# Side-chain choices in an antibody against ribosomal protein bS18

The target is bacterial small ribosomal subunit protein bS18: MKEFYPRKKKICQMCAGKSVDYKDVPIITKYINDKGKILPRRMTGACALHQRHIAREVKRARFMGLIPFVK

The starting antibody Fv, with heavy and light chains each numbered sequentially: VH: QVELVQSGAEVKKPGESLKISCKGSGYTFTDEFVGWVRQAPGKGLEWMGIIDPELSLIRYSPSFQGQVTISADKSISTAYLQWSSLKASDTAMYYCARVPDESVMYDLDYWGQGTLVTVSS VL: DIALTQPASVSGSPGQSITISCTGTSSVNLRRVYVSWYQQHPGKAPKLMIYEDSDRPSGVSNRFSGSKSGNTASLTISGLQAEDEADYYCSSINSSTPTQVFGGGTKLTVL

This is the structural model for those sequences.
Amino acid sequence: MKEFYPRKKKICQMCAGKSVDYKDVPIITKYINDKGKILPRRMTGACALHQRHIAREVKRARFMGLIPFVK
Amino acid sequence: QVELVQSGAEVKKPGESLKISCKGSGYTFTDEFVGWVRQAPGKGLEWMGIIDPELSLIRYSPSFQGQVTISADKSISTAYLQWSSLKASDTAMYYCARVPDESVMYDLDYWGQGTLVTVSS
Amino acid sequence: DIALTQPASVSGSPGQSITISCTGTSSVNLRRVYVSWYQQHPGKAPKLMIYEDSDRPSGVSNRFSGSKSGNTASLTISGLQAEDEADYYCSSINSSTPTQVFGGGTKLTVL
């Protein structure tokens, strides 16, 4: 069982080489809350550049019908 | 200052081809989606489709699938709407608009000025 | 093909509050998706007034408010002014296609 959970050290996982791609729904879903909004940087730990990348991938996933828009 | 500037009005005859443009400035063009909206004279707004200009991912309204072509050239920050053979019923105002990064839906925050296309014999 | 139902017209006097309704149809369940509102003056491009049911973009007056109850969204304009006379469109997502849709529009007349 794999779960996303916050770490005490907020390291940008994408700077460390982790990939975030709109086609990988389990990964994308970890970056949105139950209302479909993207989690803030304090919760993702992403740097500013990679936070914008997460936002674009979430929008693409919605656009392609891979995740719902809300609720 | 985000701006979308569309190409000028067109007067065409049925059967002619047409490609109209929408140039974005004041933001990173490839970061945001571009939507197209039609408004026939005296009528309401109709969503035509949307493009991700970075990956050229396109989604059309079912009403417009196969009727128009949406495309983009990210090297010049420009989106396009194109017909291979215009019909009189294509007479309308055509708007492009930006889908902002923070939007959960396909909200359209900045709109071009519109391109009036008139198709008549 | 009506995806969202709006009244054809509404009217009000300066200083009054008015409300424009937007009701989902069989193809759009507003309980499950967000609603946005656009204002369009004659000859002008539409302007986004409300997004995500109730949020205002920067530069939009707090006289404009959005709400949603069940399958009906509402745009309320308080302190009605002459310049509010325009067409108003609700918009949302048909999540099965998925495509954006607009309501038929409501003409607001300020008397």
């Amino acid at each position: 069982m794999k779960e996303f959970y916050p770490r005490k050290k907020k390291i940008c996982q994408m700077c460390a080489g982790k990939s975030v791609d709109y086609k990988d729904v389990p990964i994308i879903t970890k970056y949105i809350n139950d209302k479909g909004k993207i989690l803030p940087r304090r919760m993702t730990g992403a740097c500013a550049l990679h936070q914008r990348h997460i936002a674009r991938e979430v929008k693409r996933a919605r656009f392609m019908g891979l995740i719902p828009f809300v609720k | 200052q985000v701006e979308l500037v569309q190409s000028g009005a067109e007067v065409k005859k049925p059967g002619e081809s047409l490609k109209i443009s929408c140039k974005g400035s004041g933001y990173t063009f490839t970061d945001e989606f571009v939507g197209w909206v039609r408004q026939a004279p005296g009528k309401g707004l109709e969503w035509m489709g949307i493009i991700d200009p970075e990956l050229s991912l396109i989604r059309y309204s079912p009403s417009f699938q196969g009727q128009v072509t949406i495309s983009a050239d990210k090297s010049i920050s420009t989106a396009y709407l194109q017909w291979s053979s215009l019909k009189a019923s294509d007479t309308a105002m055509y708007y492009c608009a930006r889908v902002p990064d923070e939007s959960v839906m396909y909200d359209l925050d900045y709109w071009g000025q519109g391109t009036l296309v008139t198709v008549s014999s | 093909d009506i995806a969202l139902t709006q009244p054809a017209s509404v009217s009000g006097s300066p200083g009054q509050s008015i409300t424009i309704s937007c009701t989902g149809t069989s193809s759009v369940n507003l309980r499950r998706v967000y609603v946005s509102w656009y204002q369009q003056h004659p000859g002008k491009a539409p302007k986004l007034m409300i997004y995500e049911d109730s949020d205002r973009p920067s530069g939009v007056s707090n006289r404009f408010s959005g709400s949603k109850s069940g399958n009906t969204a509402s745009l309320t304009i308080s302190g009605l002014q002459a310049e509010d006379e325009a067409d108003y469109y609700c918009s949302s997502i048909n999540s099965s296609t998925p495509t954006q849709v607009f309501g038929g529009g409501t003409k607001l007349t300020v008397l």

All structures and binding effects described here, however plausible, are computed predictions rather than measurements.

## 1. Heavy D101M

Problem: What follows from heavy D101M in CDR-H3?

Solution: Predicted affinity rises, and this variant becomes the running best. Aspartate forms a salt bridge with target R52, whereas methionine packs against R52 and A55 on a target helix. Heavy R59 and S103 also gain hydrogen bonds to the target. Nonpolar contact seems to suit this spot better than charge pairing.

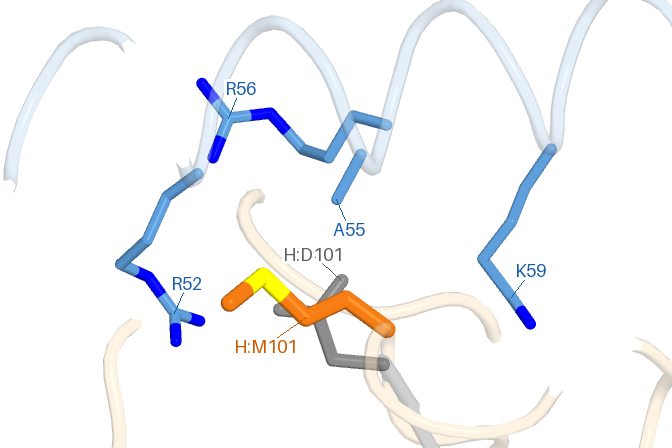
Heavy D101M near target R52, A55, R56 and K59, with the old side chain gray, the new one orange and target residues blue. Here and below, any dashes link polar atoms that lie close in one sampled model; a bond that most other predictions lack is treated as absent in the text.

## 2. Heavy S103T and light P98R

Problem: How does heavy S103T in CDR-H3 fare alongside light P98R in CDR-L3?

Solution: The pair is expected to help and is carried forward. Arginine keeps proline's packing against target G65 and F69 and adds a hydrogen bond to the F63 backbone. Threonine retains the backbone hydrogen bond to target K59 but lacks serine's side-chain bond here. Arginine's reach may explain the gain, though neither replacement is tested alone.

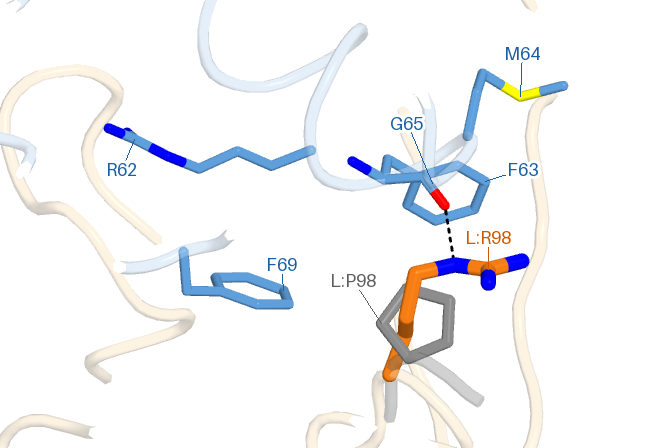
Light P98R near target F63, G65 and F69.

## 3. Light R32M

Problem: What is the effect of light R32M, which removes a charge from CDR-L1?

Solution: Predicted affinity is about the same, so the running best stands. Both residues merely graze target V70, leaving little contact to gain or lose.

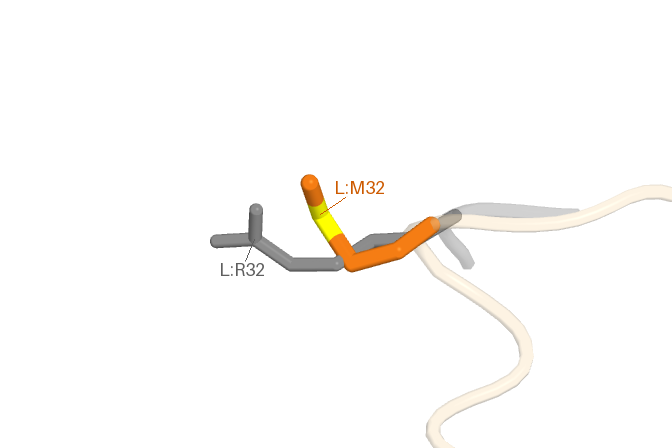
Light R32M, with no target residue close enough to draw.

## 4. Heavy D52Y and light R98K

Problem: What happens when heavy D52Y in CDR-H2 accompanies light R98K in CDR-L3?

Solution: The combination is predicted to weaken binding and is dropped. Tyrosine trades a salt bridge with target R60 for a hydrogen bond and packing. Lysine still touches target F69 but loses G65 and the bond to the F63 backbone. Either change could be responsible.

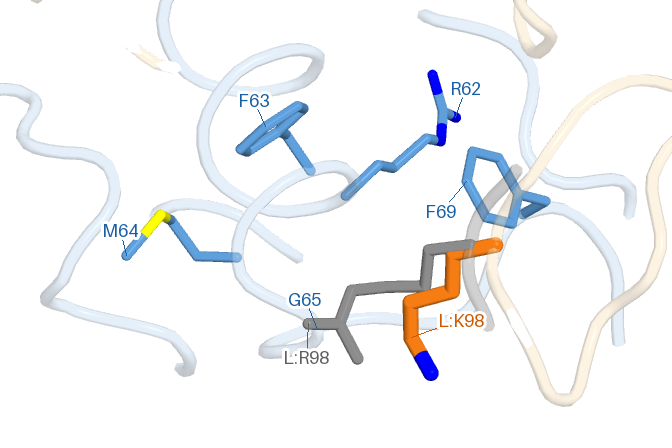
Light R98K near target F63, G65 and F69.

## 5. Heavy L55W and heavy M101Q

Problem: How do heavy L55W in CDR-H2 and heavy M101Q in CDR-H3 act together?

Solution: Predicted affinity falls, and neither is kept. Tryptophan lies against target R60, as leucine does. Glutamine preserves methionine's contacts with target A55 and R56 but loses R52. A polar amide may suit this patch less well, although this variant alone cannot separate the replacements.

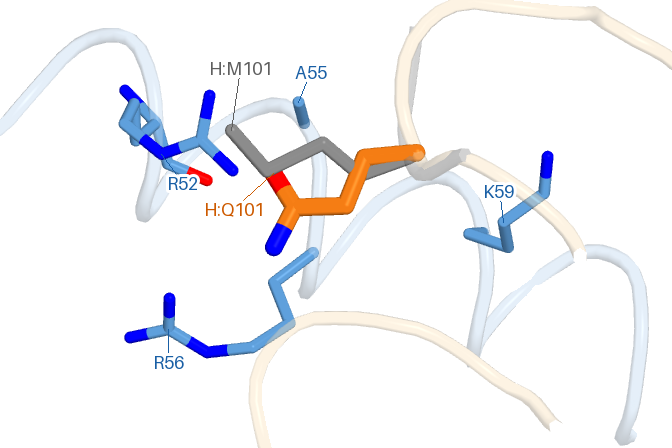
Heavy M101Q near target R52, A55 and R56.

## 6. Heavy F33L and light R98G

Problem: What comes of two smaller residues, heavy F33L in CDR-H1 and light R98G in CDR-L3?

Solution: They are computed to be unfavorable together, so the running best stays. Leucine maintains phenylalanine's contact with target K59. Glycine gives up target G65 and the F63 backbone bond, and scarcely reaches F69. Losing arginine plausibly matters, as in variant 4, but again a second replacement clouds the cause.

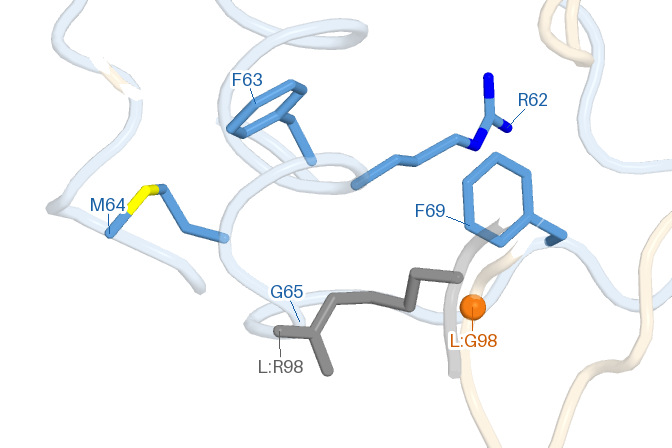
Light R98G near target F63, G65 and F69.

## 7. Light Y34L

Problem: How does light Y34L in CDR-L1 compare with the running best?

Solution: It is computed to be roughly neutral and is not adopted. Leucine keeps the packing against target V70 but cannot make tyrosine's hydrogen bond to the K35 backbone. Target K37 also loses packing from light E52 and a salt bridge with light D55. The contacts do not explain why these losses are tolerated.

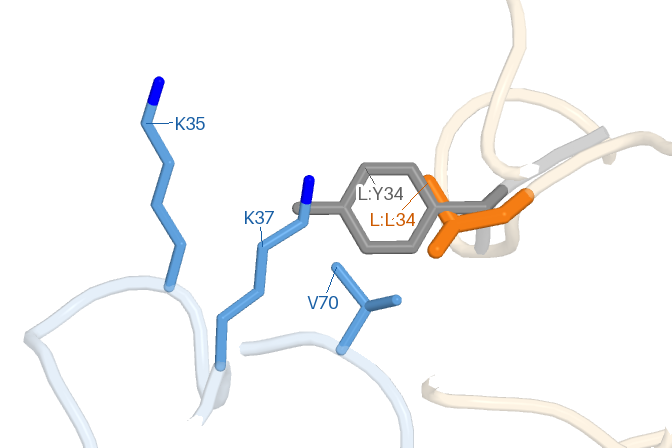
Light Y34L near target K35, K37 and V70.

## 8. Heavy V104Y

Problem: What does heavy V104Y, which adds a ring to CDR-H3, do?

Solution: Predicted binding holds steady, and valine remains. Both residues contact target R62 and F69. Tyrosine exchanges target K37 for G36 and hydrogen-bonds to the F69 backbone, while light Y34 loses target V70. The gains and losses may cancel.

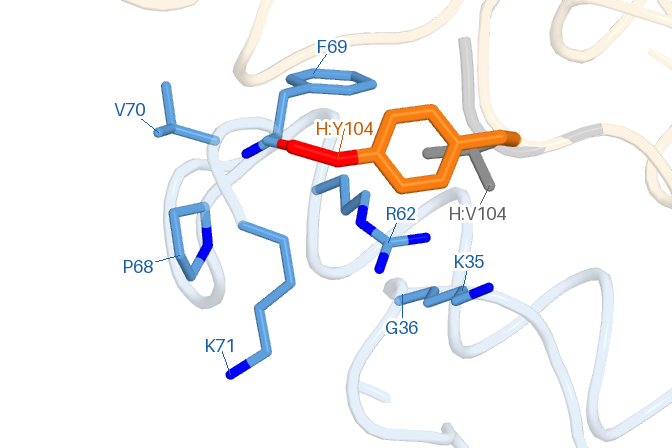
Heavy V104Y near target G36, R62, F69 and V70.

## 9. Heavy T30W

Problem: How does heavy T30W in CDR-H1 fare?

Solution: It is expected neither to help nor to hurt, and is set aside. Like threonine, tryptophan only brushes target R56, so its bulk apparently goes unused. A new salt bridge between heavy E54 and target R60 brings no evident benefit.

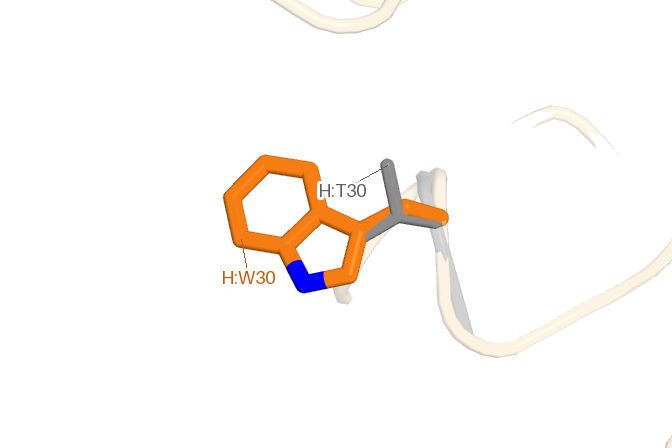
Heavy T30W, with no target residue near enough to show.

## 10. Heavy P100M and light Y34R

Problem: What results from heavy P100M in CDR-H3 plus light Y34R in CDR-L1?

Solution: This variant is expected to hurt binding and is discarded. Methionine preserves proline's backbone hydrogen bond to target K59. Arginine keeps tyrosine's contacts with target K35 and V70 but puts a positive charge beside K37, which loses its salt bridge with light E52. Repulsion is a plausible cause, though it is not isolated, and heavy M101 also loses target R56.

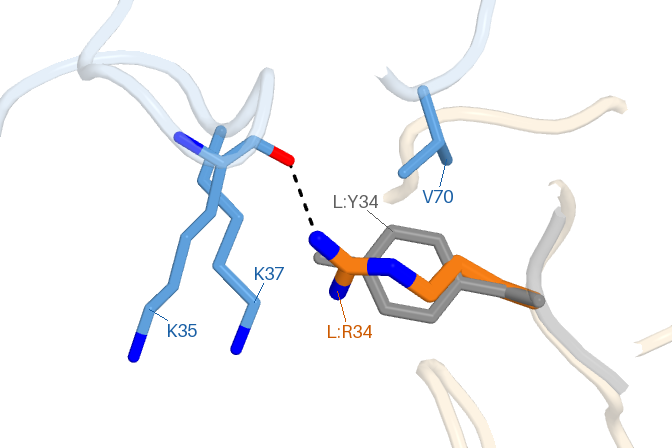
Light Y34R near target K35, K37 and V70.

## 11. Heavy L55W

Problem: What does heavy L55W in CDR-H2 do by itself?

Solution: Predicted affinity hardly moves, and leucine stays. Tryptophan keeps target R60 and adds Y22 without apparent advantage. Because variant 5 starts from the same running best, its decline points to heavy M101Q, at least in that pairing.

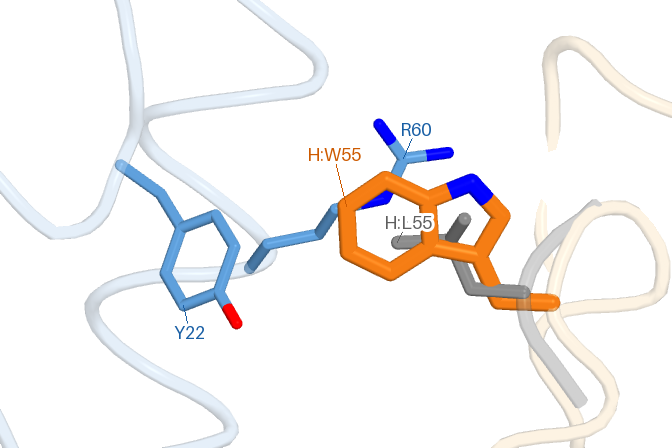
Heavy L55W near target Y22 and R60.

## 12. Heavy L57W

Problem: What does heavy L57W do, two positions along the same loop?

Solution: It is predicted to strengthen binding and joins the running best. Leucine touches only target F63, whereas tryptophan spans Y22, R60, F63 and M64. Its broad ring probably covers this largely nonpolar patch more fully. Elsewhere, heavy M101 gains target K59 and heavy V104 loses target R62.

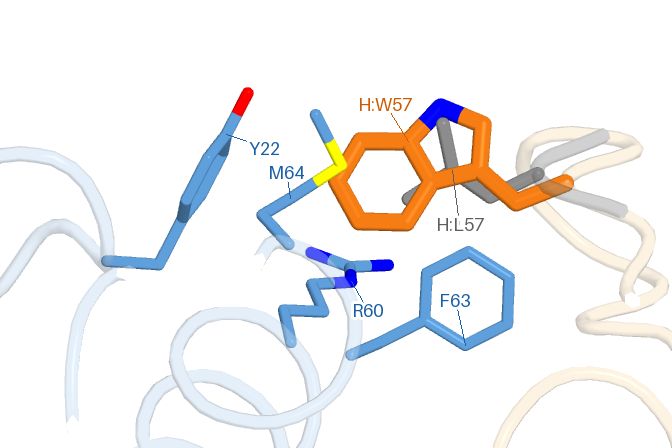
Heavy L57W near target Y22, R60, F63 and M64.

## 13. Heavy P100L

Problem: What follows from heavy P100L in CDR-H3?

Solution: The computed effect is about neutral, leaving the running best in place. The hydrogen bond to target K59 comes from the backbone and survives, while several contacts shift elsewhere. Proline appears dispensable, which casts further suspicion on light Y34R in variant 10.

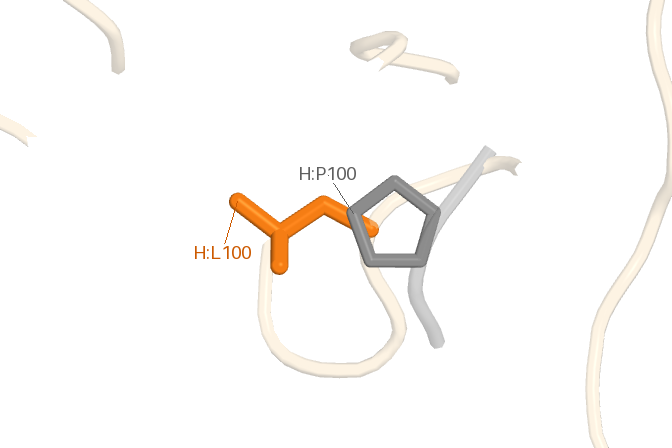
Heavy P100L, with no target residue within drawing range.

## 14. Heavy E32F and heavy P100E

Problem: How does heavy E32F in CDR-H1 combine with heavy P100E in CDR-H3?

Solution: The pair is computed to be favorable and gives a new running best. Phenylalanine forfeits the salt bridge with target R52 and finds no lasting contact, while the new glutamate keeps the backbone bond to target K59. Heavy D31, I50 and V104 gain packing against target R56, F63 and R62, respectively, although heavy M101 and T103 each lose a contact. The replaced residues' own contacts do not explain the gain, and neither can be credited alone.

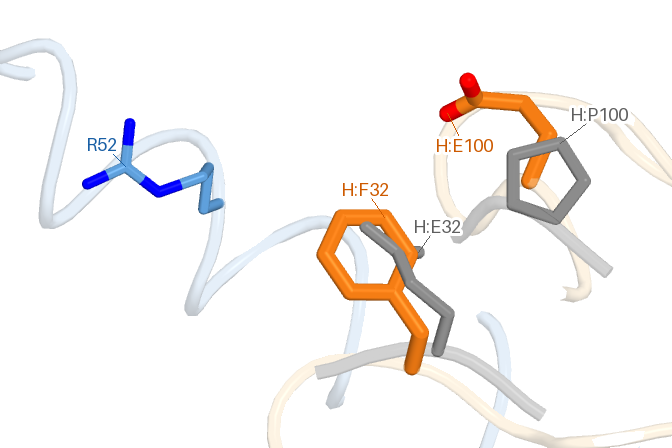
Heavy P100E and E32F, shown with target R52.

## 15. Light Y34I

Problem: What is the effect of light Y34I in CDR-L1?

Solution: Predicted affinity falls, so tyrosine is retained. Tyrosine here hydrogen-bonds to the target K35 backbone and rests against K37 and K71, whereas isoleucine touches only V70. Leucine loses the same bond without penalty in variant 7, so the cause may instead be the lost lysine packing or isoleucine's branching near the backbone.

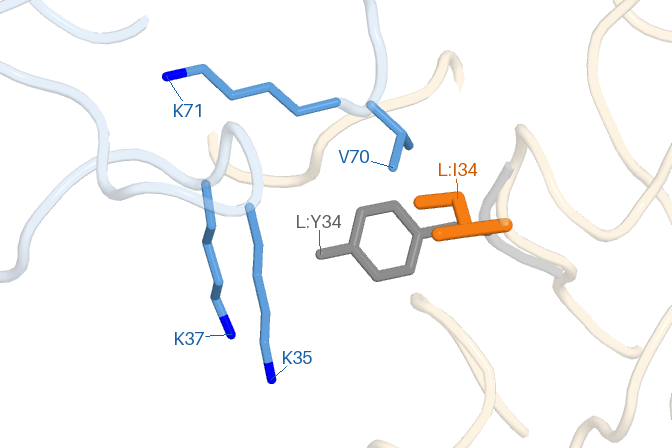
Light Y34I near target K35, K37, V70 and K71.

## 16. Heavy T103E and light R32I

Problem: What happens with heavy T103E in CDR-H3 and light R32I in CDR-L1?

Solution: Together they are predicted to weaken binding, and neither is adopted. Heavy position 103 keeps its backbone bond to target K59. Light position 32 keeps its packing against target V70 and its backbone bond with K71. These unchanged contacts leave the decline unexplained.

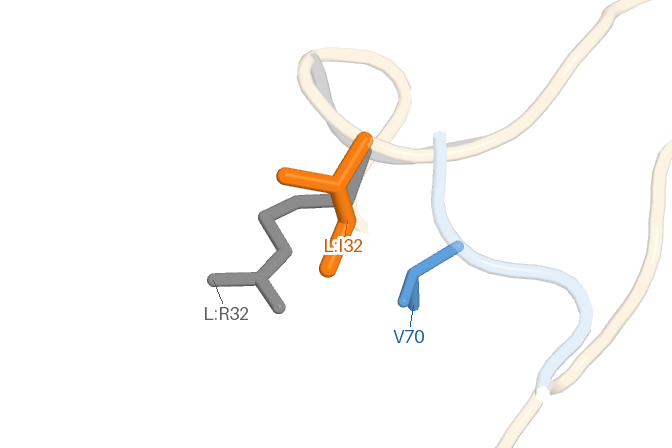
Light R32I near target V70.

## The resulting design

Variant 14 is the overall best, with predicted binding far stronger than that of the starting design. It carries heavy E32F, L57W, P100E, D101M and S103T, plus light P98R.

Its sequence: VH: QVELVQSGAEVKKPGESLKISCKGSGYTFTDFFVGWVRQAPGKGLEWMGIIDPELSWIRYSPSFQGQVTISADKSISTAYLQWSSLKASDTAMYYCARVEMETVMYDLDYWGQGTLVTVSS VL: DIALTQPASVSGSPGQSITISCTGTSSVNLRRVYVSWYQQHPGKAPKLMIYEDSDRPSGVSNRFSGSKSGNTASLTISGLQAEDEADYYCSSINSSTRTQVFGGGTKLTVL

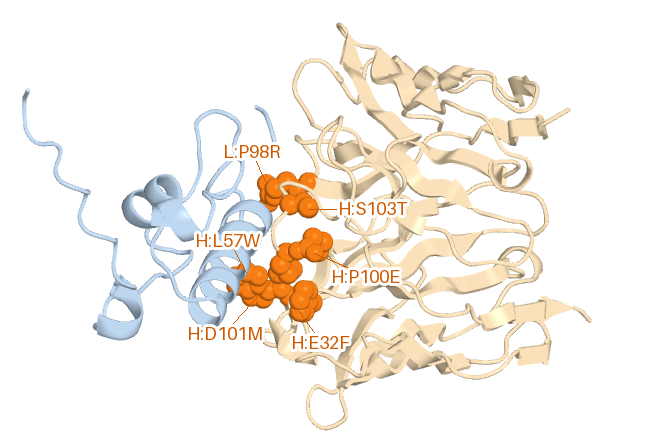
The whole final complex, with the target pale blue, the binder pale orange and side chains that differ from the start as orange spheres.

## What this target wants from a binder

Although the site is rich in positive charge, the predictions favor well-placed nonpolar packing on its helical face: tryptophan at heavy 57 over target Y22, R60, F63 and M64, and methionine at heavy 101 along target R56 and K59. Heavy F33, V104 and Y106 extend that packing, and the CDR-H3 backbone holds target K59.

The favored design also pairs acids with the target's basic residues: heavy D31 with R56, heavy D52 with R60, light E52 and D55 with K37, and light D53 with K71. Tyrosine at light 34 and arginine at light 98 combine packing with hydrogen bonds to the target backbone. Support for light R98, as for heavy F32, E100 and T103, comes only from paired replacements.

The predictions discourage isoleucine at light 34 and aspartate or, probably, glutamine at heavy 101. More tentatively, they argue against a positive charge beside target K37 and against giving up light R98. Larger aromatic side chains at heavy 30, 55 or 104 bring no expected gain.